Client: My target is a nucleotidyltransferase from the Terrabacteria group: MDKQQSQDLIEQIKEFLKAIDAQEAILFGSRARGDAIETSDVDLIIIDDKFADIPFPRRLIFLSEHWNLSYFLEALPYTRKEFEKLAKTRGVINDAIKHGIRIKAA

My starting design is an antibody Fv: VH: QVQLVQSGAEVKKPGASVKVSCKASGYNFSNGNISWVRQAPGQGLEWMGVILPQLATLYAQKLQGRVTMTTDTSTSTAYMELRSLRSDDTAVYYCARLKSSVMDVWGQGTTVTVSS VL: DIQMTQSPSSLSASVGDRVTITCRASEDVRKWLSWYQQKPGKAPKLLIYAASSLQTGVPSRFSGSGSGTDFTLTISSLQPEDFATYYCQQYYDLFTFGQGTKLEIK

How does it sit?

Consultant: The structures and binding effects here are all computed, with no experimental measurement behind them. Numbering is sequential along each chain, not by an antibody scheme.

VH Leu52 and Leu55 lie against a target helix around Leu60 and Ser64, while VH Gln54 hydrogen-bonds to the target backbone beyond it. VL covers target Pro55, Pro57 and Arg58, and VL Arg30 forms a salt bridge with target Asp53.

Client: What do VH p.Leu52Phe and p.Leu55Asn do?

Consultant: Predicted binding is much weaker. These CDR-H2 leucines together cover target Leu60, Ile61, Leu63, Ser64, Trp67 and Leu73. The mutant has no reliable pose, so crowding by phenylalanine and burial of polar asparagine are only possible explanations.

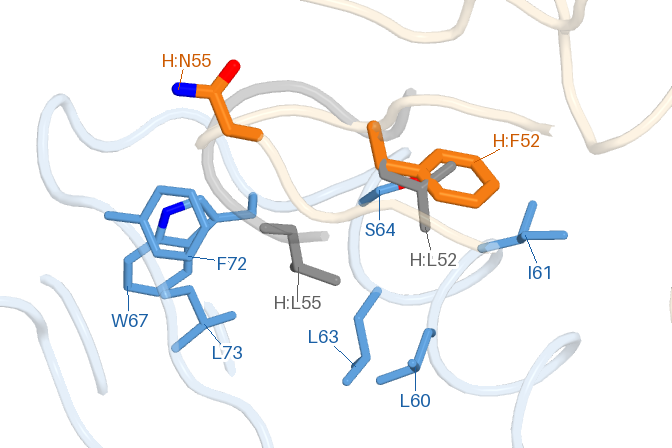
VH p.Leu52Phe and p.Leu55Asn are overlaid on the earlier pose near target Leu60 and Leu73, with old side chains gray, new ones orange and target residues blue. Each close-up shows one of several predicted models, with close polar atoms joined by dashes; the description keeps to bonds found in a majority of the models.

Client: And VH p.Asn33Asp and p.Leu52Gly with VL p.Arg30Lys?

Consultant: They are expected to hurt badly. Originally, VH Asn33 in CDR-H1 hydrogen-bonds to target Ser64, VH Leu52 rests on the helix, and VL Arg30 pairs with target Asp53. Glycine could leave a cavity, but the mutant cannot be placed confidently, and no single change can be blamed.

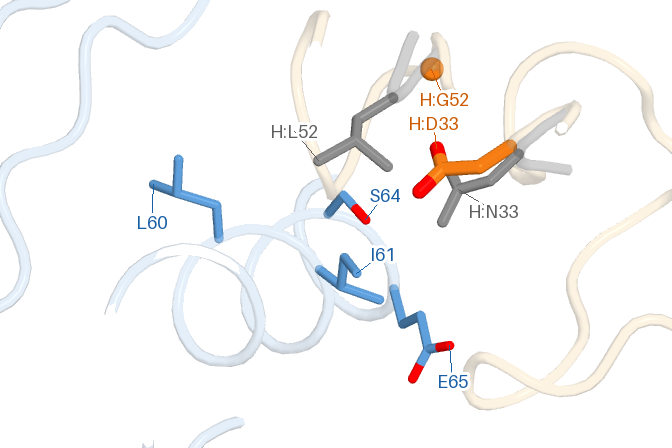
VH p.Leu52Gly and p.Asn33Asp are overlaid on the earlier pose beside target Leu60, Ile61 and Ser64.

Client: What about VL p.Tyr92Phe and p.Leu94Glu?

Consultant: This pair is predicted to be harmful. The CDR-L3 positions still touch target Pro55 and Pro57, respectively. However, phenylalanine lacks tyrosine's hydroxyl, and the hydrogen bond to the target Asp53 backbone disappears, as does the VL Arg30 salt bridge. Losing hold of that aspartate may explain the cost.

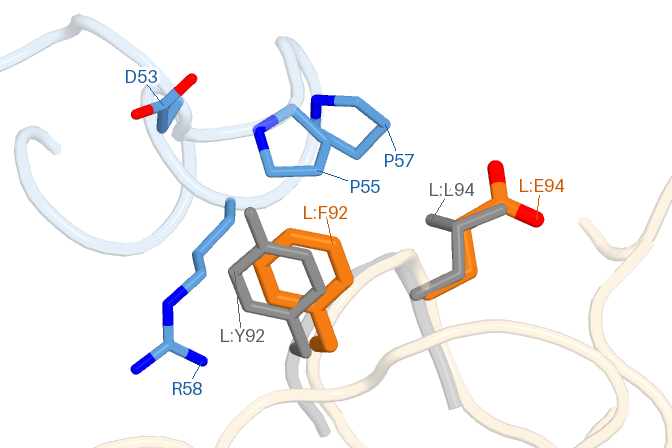
VL p.Tyr92Phe and p.Leu94Glu appear with target Asp53, Pro55 and Pro57.

Client: How does VH p.Gln54Pro fare?

Consultant: Predicted binding is far weaker. Glutamine bonds to the target Ser70 backbone and pairs its own backbone with that of target Leu73. Proline, lacking both a polar side chain and a backbone NH, merely rests against target Trp67. VH Leu52 also loses target Ser64. The new packing seems a poor replacement for those hydrogen bonds.

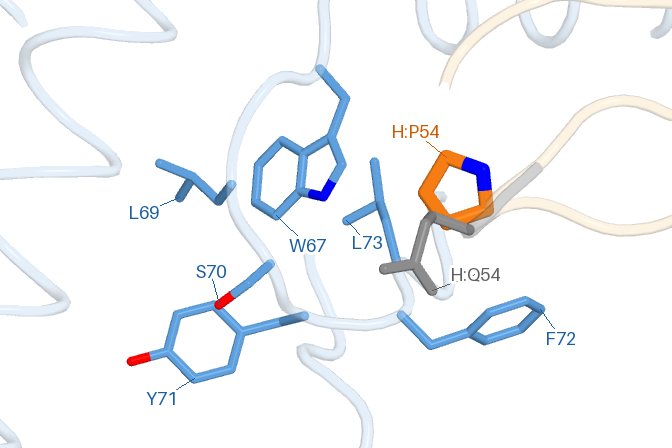
VH p.Gln54Pro appears with target Trp67, Ser70 and Leu73.

Client: What of VH p.Ser101Gly with VL p.Tyr91Arg and p.Leu94Phe?

Consultant: They are predicted to be very harmful. Beforehand, the backbones of VH Ser101 and VL Tyr91 bond to target Glu65 and Arg58, respectively, and VL Leu94 meets target Pro57. No dependable pose emerges afterward. Repulsion between the new arginine and target Arg58 is plausible but unproven.

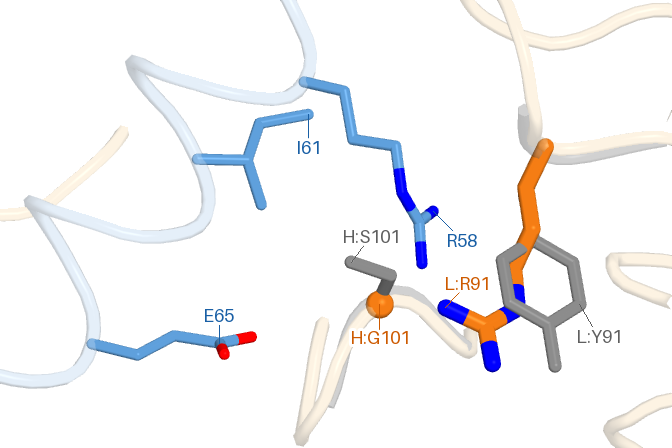
VH p.Ser101Gly and VL p.Tyr91Arg are overlaid on the earlier pose near target Arg58 and Glu65.

Client: And VH p.Leu55Met?

Consultant: Predicted binding is stronger, making this the best design so far. Methionine keeps leucine's contacts with target Leu60, Leu63, Ser64 and Leu73 but drops Trp67, and VH Leu98 eases off target Ile61. The contacts alone don't explain the gain; perhaps a flexible, unbranched chain fits this hydrophobic patch more comfortably. The methionine carries forward.

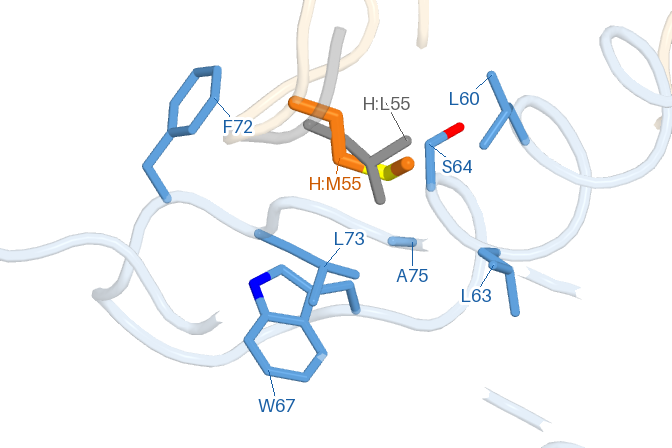
VH p.Leu55Met appears among target Leu60, Leu63, Trp67 and Leu73.

Client: What happens with VH p.Leu98Ser plus VL p.Arg30Tyr and p.Phe95Met?

Consultant: The combination is expected to hurt. VL Arg30 loses its salt bridge, VL Phe95 its packing against target Ile61, and VH Leu98 its glancing contact with target Ile61 and Glu65. None of the replacements engages steadily, and VH Ser101 stops bonding to target Glu65. Any of these losses could contribute.

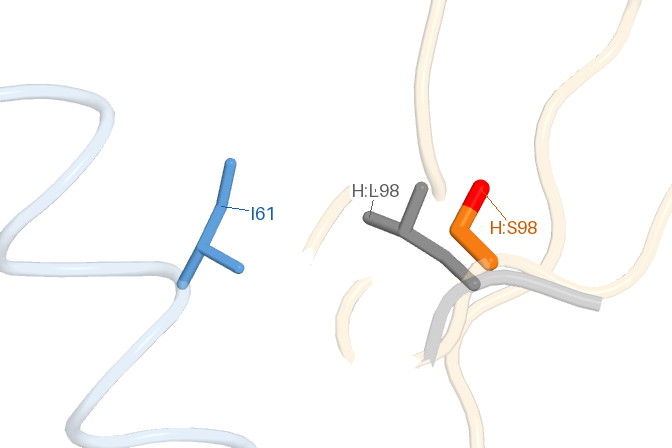
VH p.Leu98Ser appears beside target Ile61.

Client: What about VL p.Arg30Lys alone?

Consultant: Predicted binding is much weaker. The charge at this CDR-L1 position is conserved, yet the bridge to target Asp53 is gone, and lysine lies near the similarly charged target Lys81. VH Gln54 also loses its bond to target Ser70. Arginine's longer reach and forked tip may matter here.

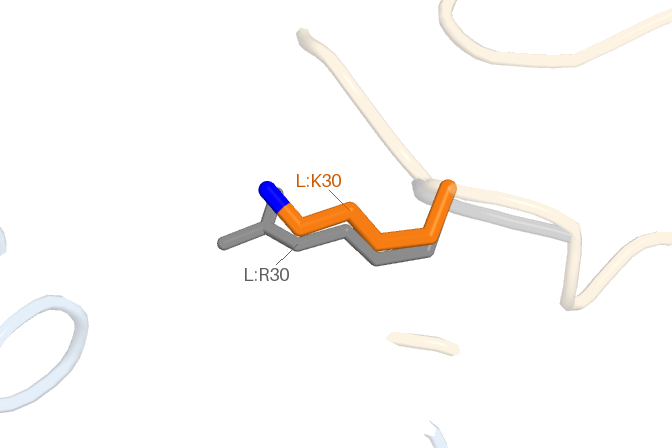
VL p.Arg30Lys is shown with the old binder overlaid on the new pose and no target residue near enough to draw.

Client: And VH p.Leu52Trp and p.Ser100Thr with VL p.Phe95Tyr?

Consultant: These are predicted to be harmless but bring no gain, so they are not kept. The binder sits differently. Tryptophan covers target Phe56, Pro57 and Leu60, whereas leucine covers Leu60, Ile61 and Ser64. Threonine trades serine's bond to target Glu65 for packing on target Leu60 and bonds to the Leu73 and Ala75 backbones. Tyrosine lets go of target Ile61. The new contacts may offset the lost ones.

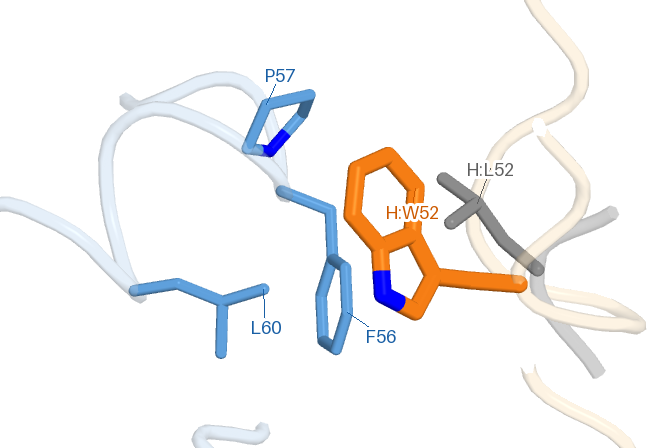
VH p.Leu52Trp appears near target Phe56, Pro57 and Leu60, with the old binder overlaid on the new pose.

Client: What does VL p.Leu94Phe do by itself?

Consultant: It weakens predicted binding. Both side chains lie against target Pro57, so the contacts offer no clear reason. A rigid aromatic ring may fit there less well than leucine.

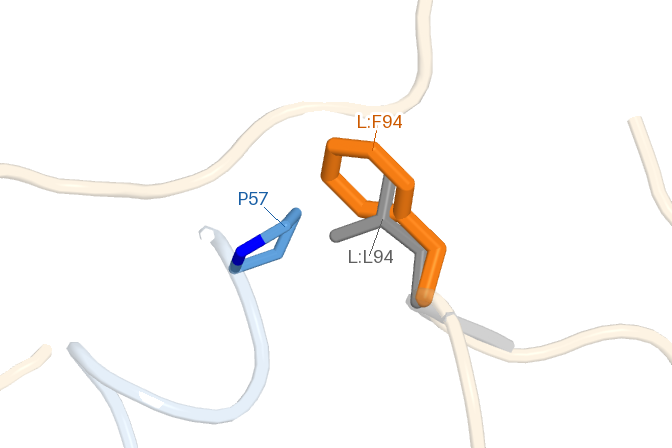
VL p.Leu94Phe appears beside target Pro57.

Client: How about VH p.Leu58His with VL p.Leu94Met?

Consultant: That is expected to hurt greatly. Both leucines touch target Pro57, and the VH one also reaches target Ile61. Histidine may be too polar for this surface, but the mutant's placement is uncertain and the two effects cannot be separated.

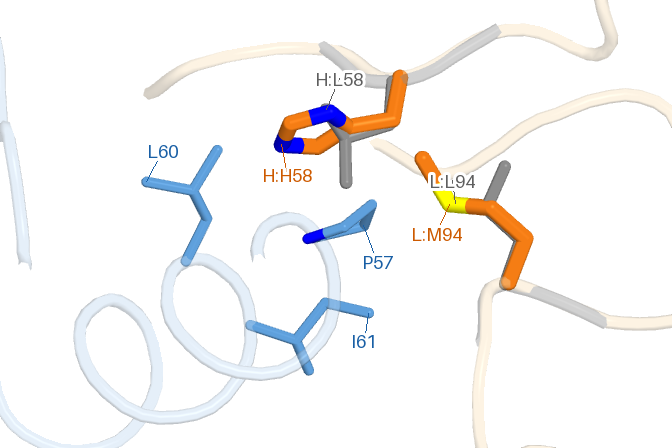
VH p.Leu58His and VL p.Leu94Met are overlaid on the earlier pose near target Pro57 and Ile61.

Client: And VL p.Arg30Tyr alone?

Consultant: It is predicted to be very harmful. Uncharged tyrosine cannot replace the salt bridge to target Asp53 and finds no lasting contact, while VH Gln54 again loses target Ser70. Together with the lysine result, this suggests a preference for arginine. It is unclear why the earlier combination containing this tyrosine suffers less.

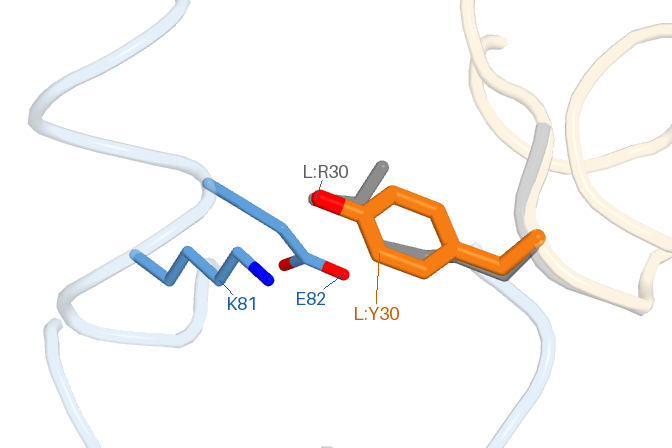
VL p.Arg30Tyr appears near target Lys81 and Glu82, with the old binder overlaid on the new pose.

Client: What about VH p.Pro53Ala with VL p.Tyr91Glu and p.Asp93Asn?

Consultant: They are expected to help, and all three join the best design so far. Alanine grazes target Ser64, where proline makes no steady contact. Glutamate keeps the backbone bond to target Arg58, and asparagine stays against target Pro55. VH Leu98 regains target Ile61 as VH Leu58 loses it, and VH Ser101 loses its bond to target Glu65. A more relaxed CDR-H2 or negative charge near target Arg58 could contribute, but neither is isolated.

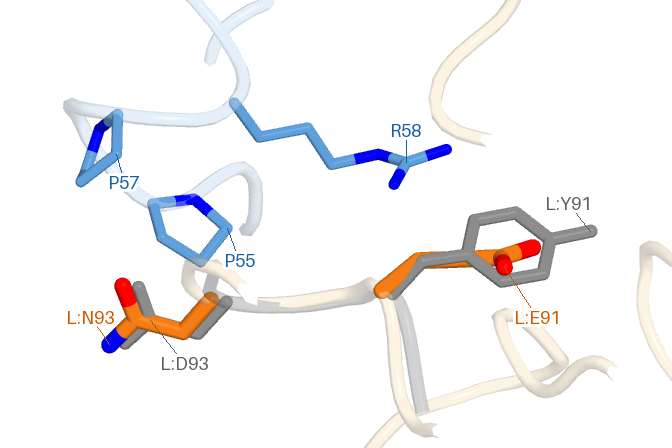
VL p.Asp93Asn and p.Tyr91Glu appear with target Pro55, Pro57 and Arg58.

Client: And VH p.Asn31Tyr and p.Gln54Ser with VL p.Leu94Gly?

Consultant: Predicted binding is far weaker. In the best design so far, VH Asn31 only brushes target Ser64, but VH Gln54 touches target Trp67 and bonds to the backbone at Leu69, Tyr71 and Leu73. Serine may be too short for that network, and glycine removes the side chain covering target Pro57. Without a trustworthy pose, both remain guesses.

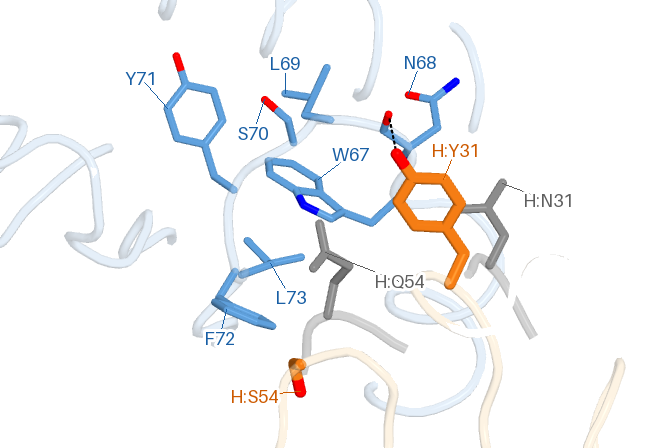
VH p.Gln54Ser and p.Asn31Tyr appear with target Trp67, Leu69, Tyr71 and Leu73.

Client: What does VL p.Trp32Tyr do?

Consultant: Predicted binding is about the same, so tryptophan stays. Either ring in this CDR-L1 position lies against target Arg58, suggesting that the smaller aromatic face is enough.

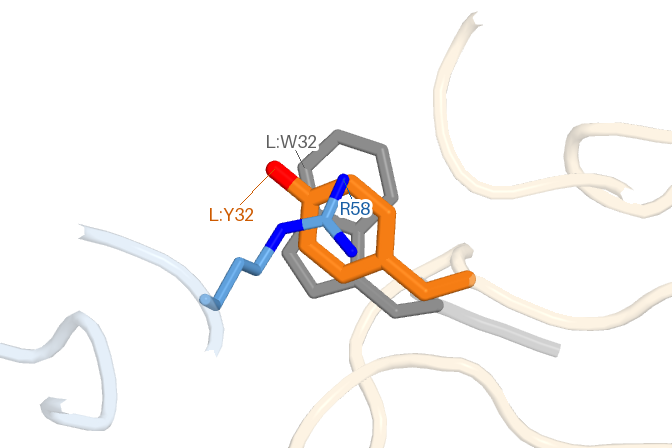
VL p.Trp32Tyr appears beside target Arg58.

Client: How do VH p.Met55Ile and p.Leu98Asp fare?

Consultant: They are expected to hurt severely. Isoleucine keeps methionine's partners and adds target Trp67, but aspartate in CDR-H3 scarcely reaches target Ile61, which leucine covers. VH Leu52 also loses target Ser64. Placing charge beside a hydrophobic residue may be costly, though isoleucine's branching could matter too.

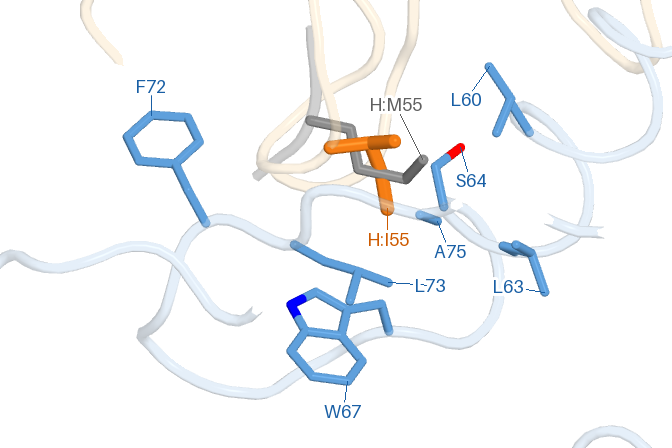
VH p.Met55Ile appears among target Leu60, Leu63, Trp67 and Leu73.

Client: What about VH p.Asn33Lys and p.Ser101Thr?

Consultant: Much weaker binding is predicted, and the pose shifts. Lysine meets target Ile61 in place of asparagine's bond to Ser64. Threonine settles against target Pro55, Pro57 and Arg58, whereas serine only skims Arg58, Ile61 and Glu65. Despite new contacts elsewhere, VH Leu52 leaves target Ile61 and Ser64, and VH Gln54 loses its backbone pairing with target Leu73. Those losses apparently outweigh the additions.

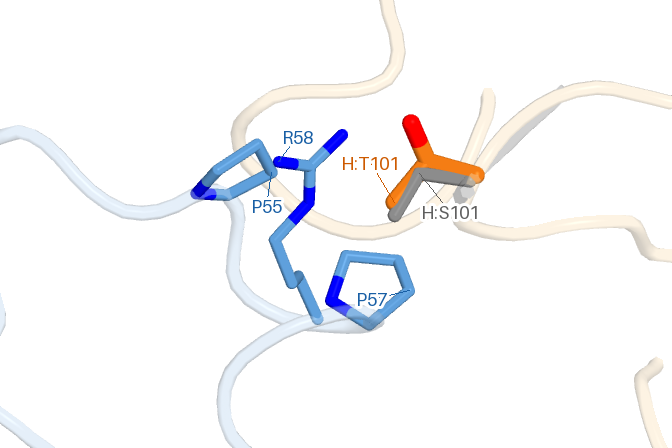
VH p.Ser101Thr appears near target Pro55, Pro57 and Arg58, with the old binder overlaid on the new pose.

Client: And VH p.Ala56Pro with VL p.Glu91Asp?

Consultant: The pair is predicted to be helpful, and both are kept. Proline in CDR-H2 rests against target Phe72, which alanine hardly reaches. Aspartate retains the backbone bond to target Arg58 and adds a salt bridge to it, perhaps because its shorter chain positions the charge better. Either change, or both, could supply the gain.

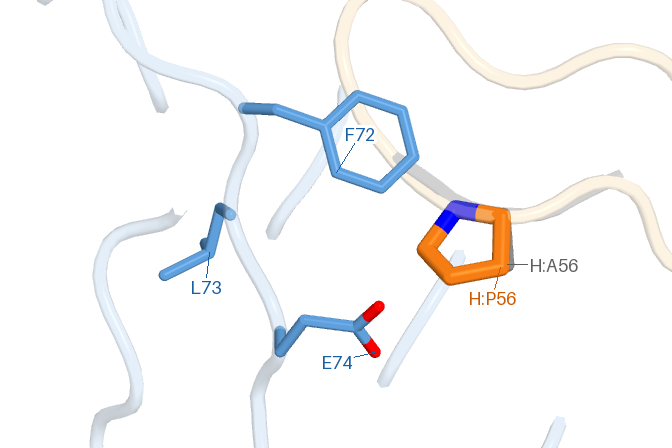
VH p.Ala56Pro appears with target Phe72, Leu73 and Glu74.

Client: Which design is best overall?

Consultant: That last mutant, whose predicted binding is far stronger than the starting design's. It carries VH p.Pro53Ala, p.Leu55Met and p.Ala56Pro with VL p.Tyr91Asp and p.Asp93Asn, and its interface is modelled with confidence.

Its sequence is: VH: QVQLVQSGAEVKKPGASVKVSCKASGYNFSNGNISWVRQAPGQGLEWMGVILAQMPTLYAQKLQGRVTMTTDTSTSTAYMELRSLRSDDTAVYYCARLKSSVMDVWGQGTTVTVSS VL: DIQMTQSPSSLSASVGDRVTITCRASEDVRKWLSWYQQKPGKAPKLLIYAASSLQTGVPSRFSGSGSGTDFTLTISSLQPEDFATYYCQQDYNLFTFGQGTKLEIK

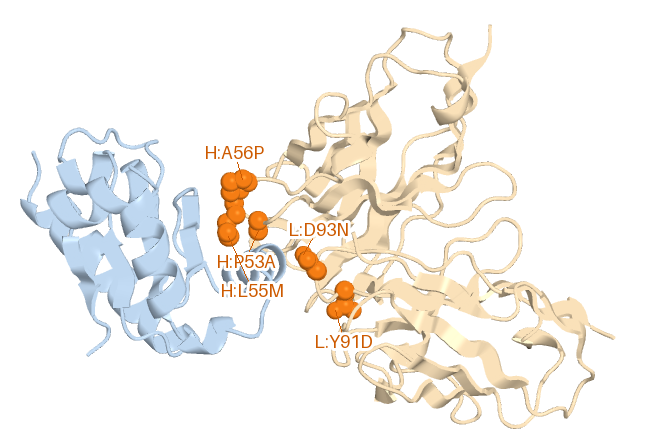
The whole final complex shows the target in pale blue and the binder in pale orange, with side chains that differ from the start as orange spheres.

Client: So what does this target want from a binder?

Consultant: The predictions favor hydrophobic cover over target Pro57, Leu60, Ile61, Leu63 and Leu73, supplied by VH Leu52, Met55, Leu58 and Leu98 with VL Leu94 and Phe95. Around that patch, they favor precise polar contacts: VH Gln54 along the target backbone, VH Asn33 at target Ser64, and VL Arg30 and Tyr92 at target Asp53. Target Arg58 accepts either tryptophan or tyrosine at VL position 32. VL Asp91 beside that arginine and VH Pro56 against target Phe72 are favored as a pair.

The clearest things to avoid are proline at VH position 54, lysine or tyrosine at VL position 30, and phenylalanine at VL position 94. Combined changes also argue, less directly, against putting polar or tiny residues in place of the hydrophobic cover.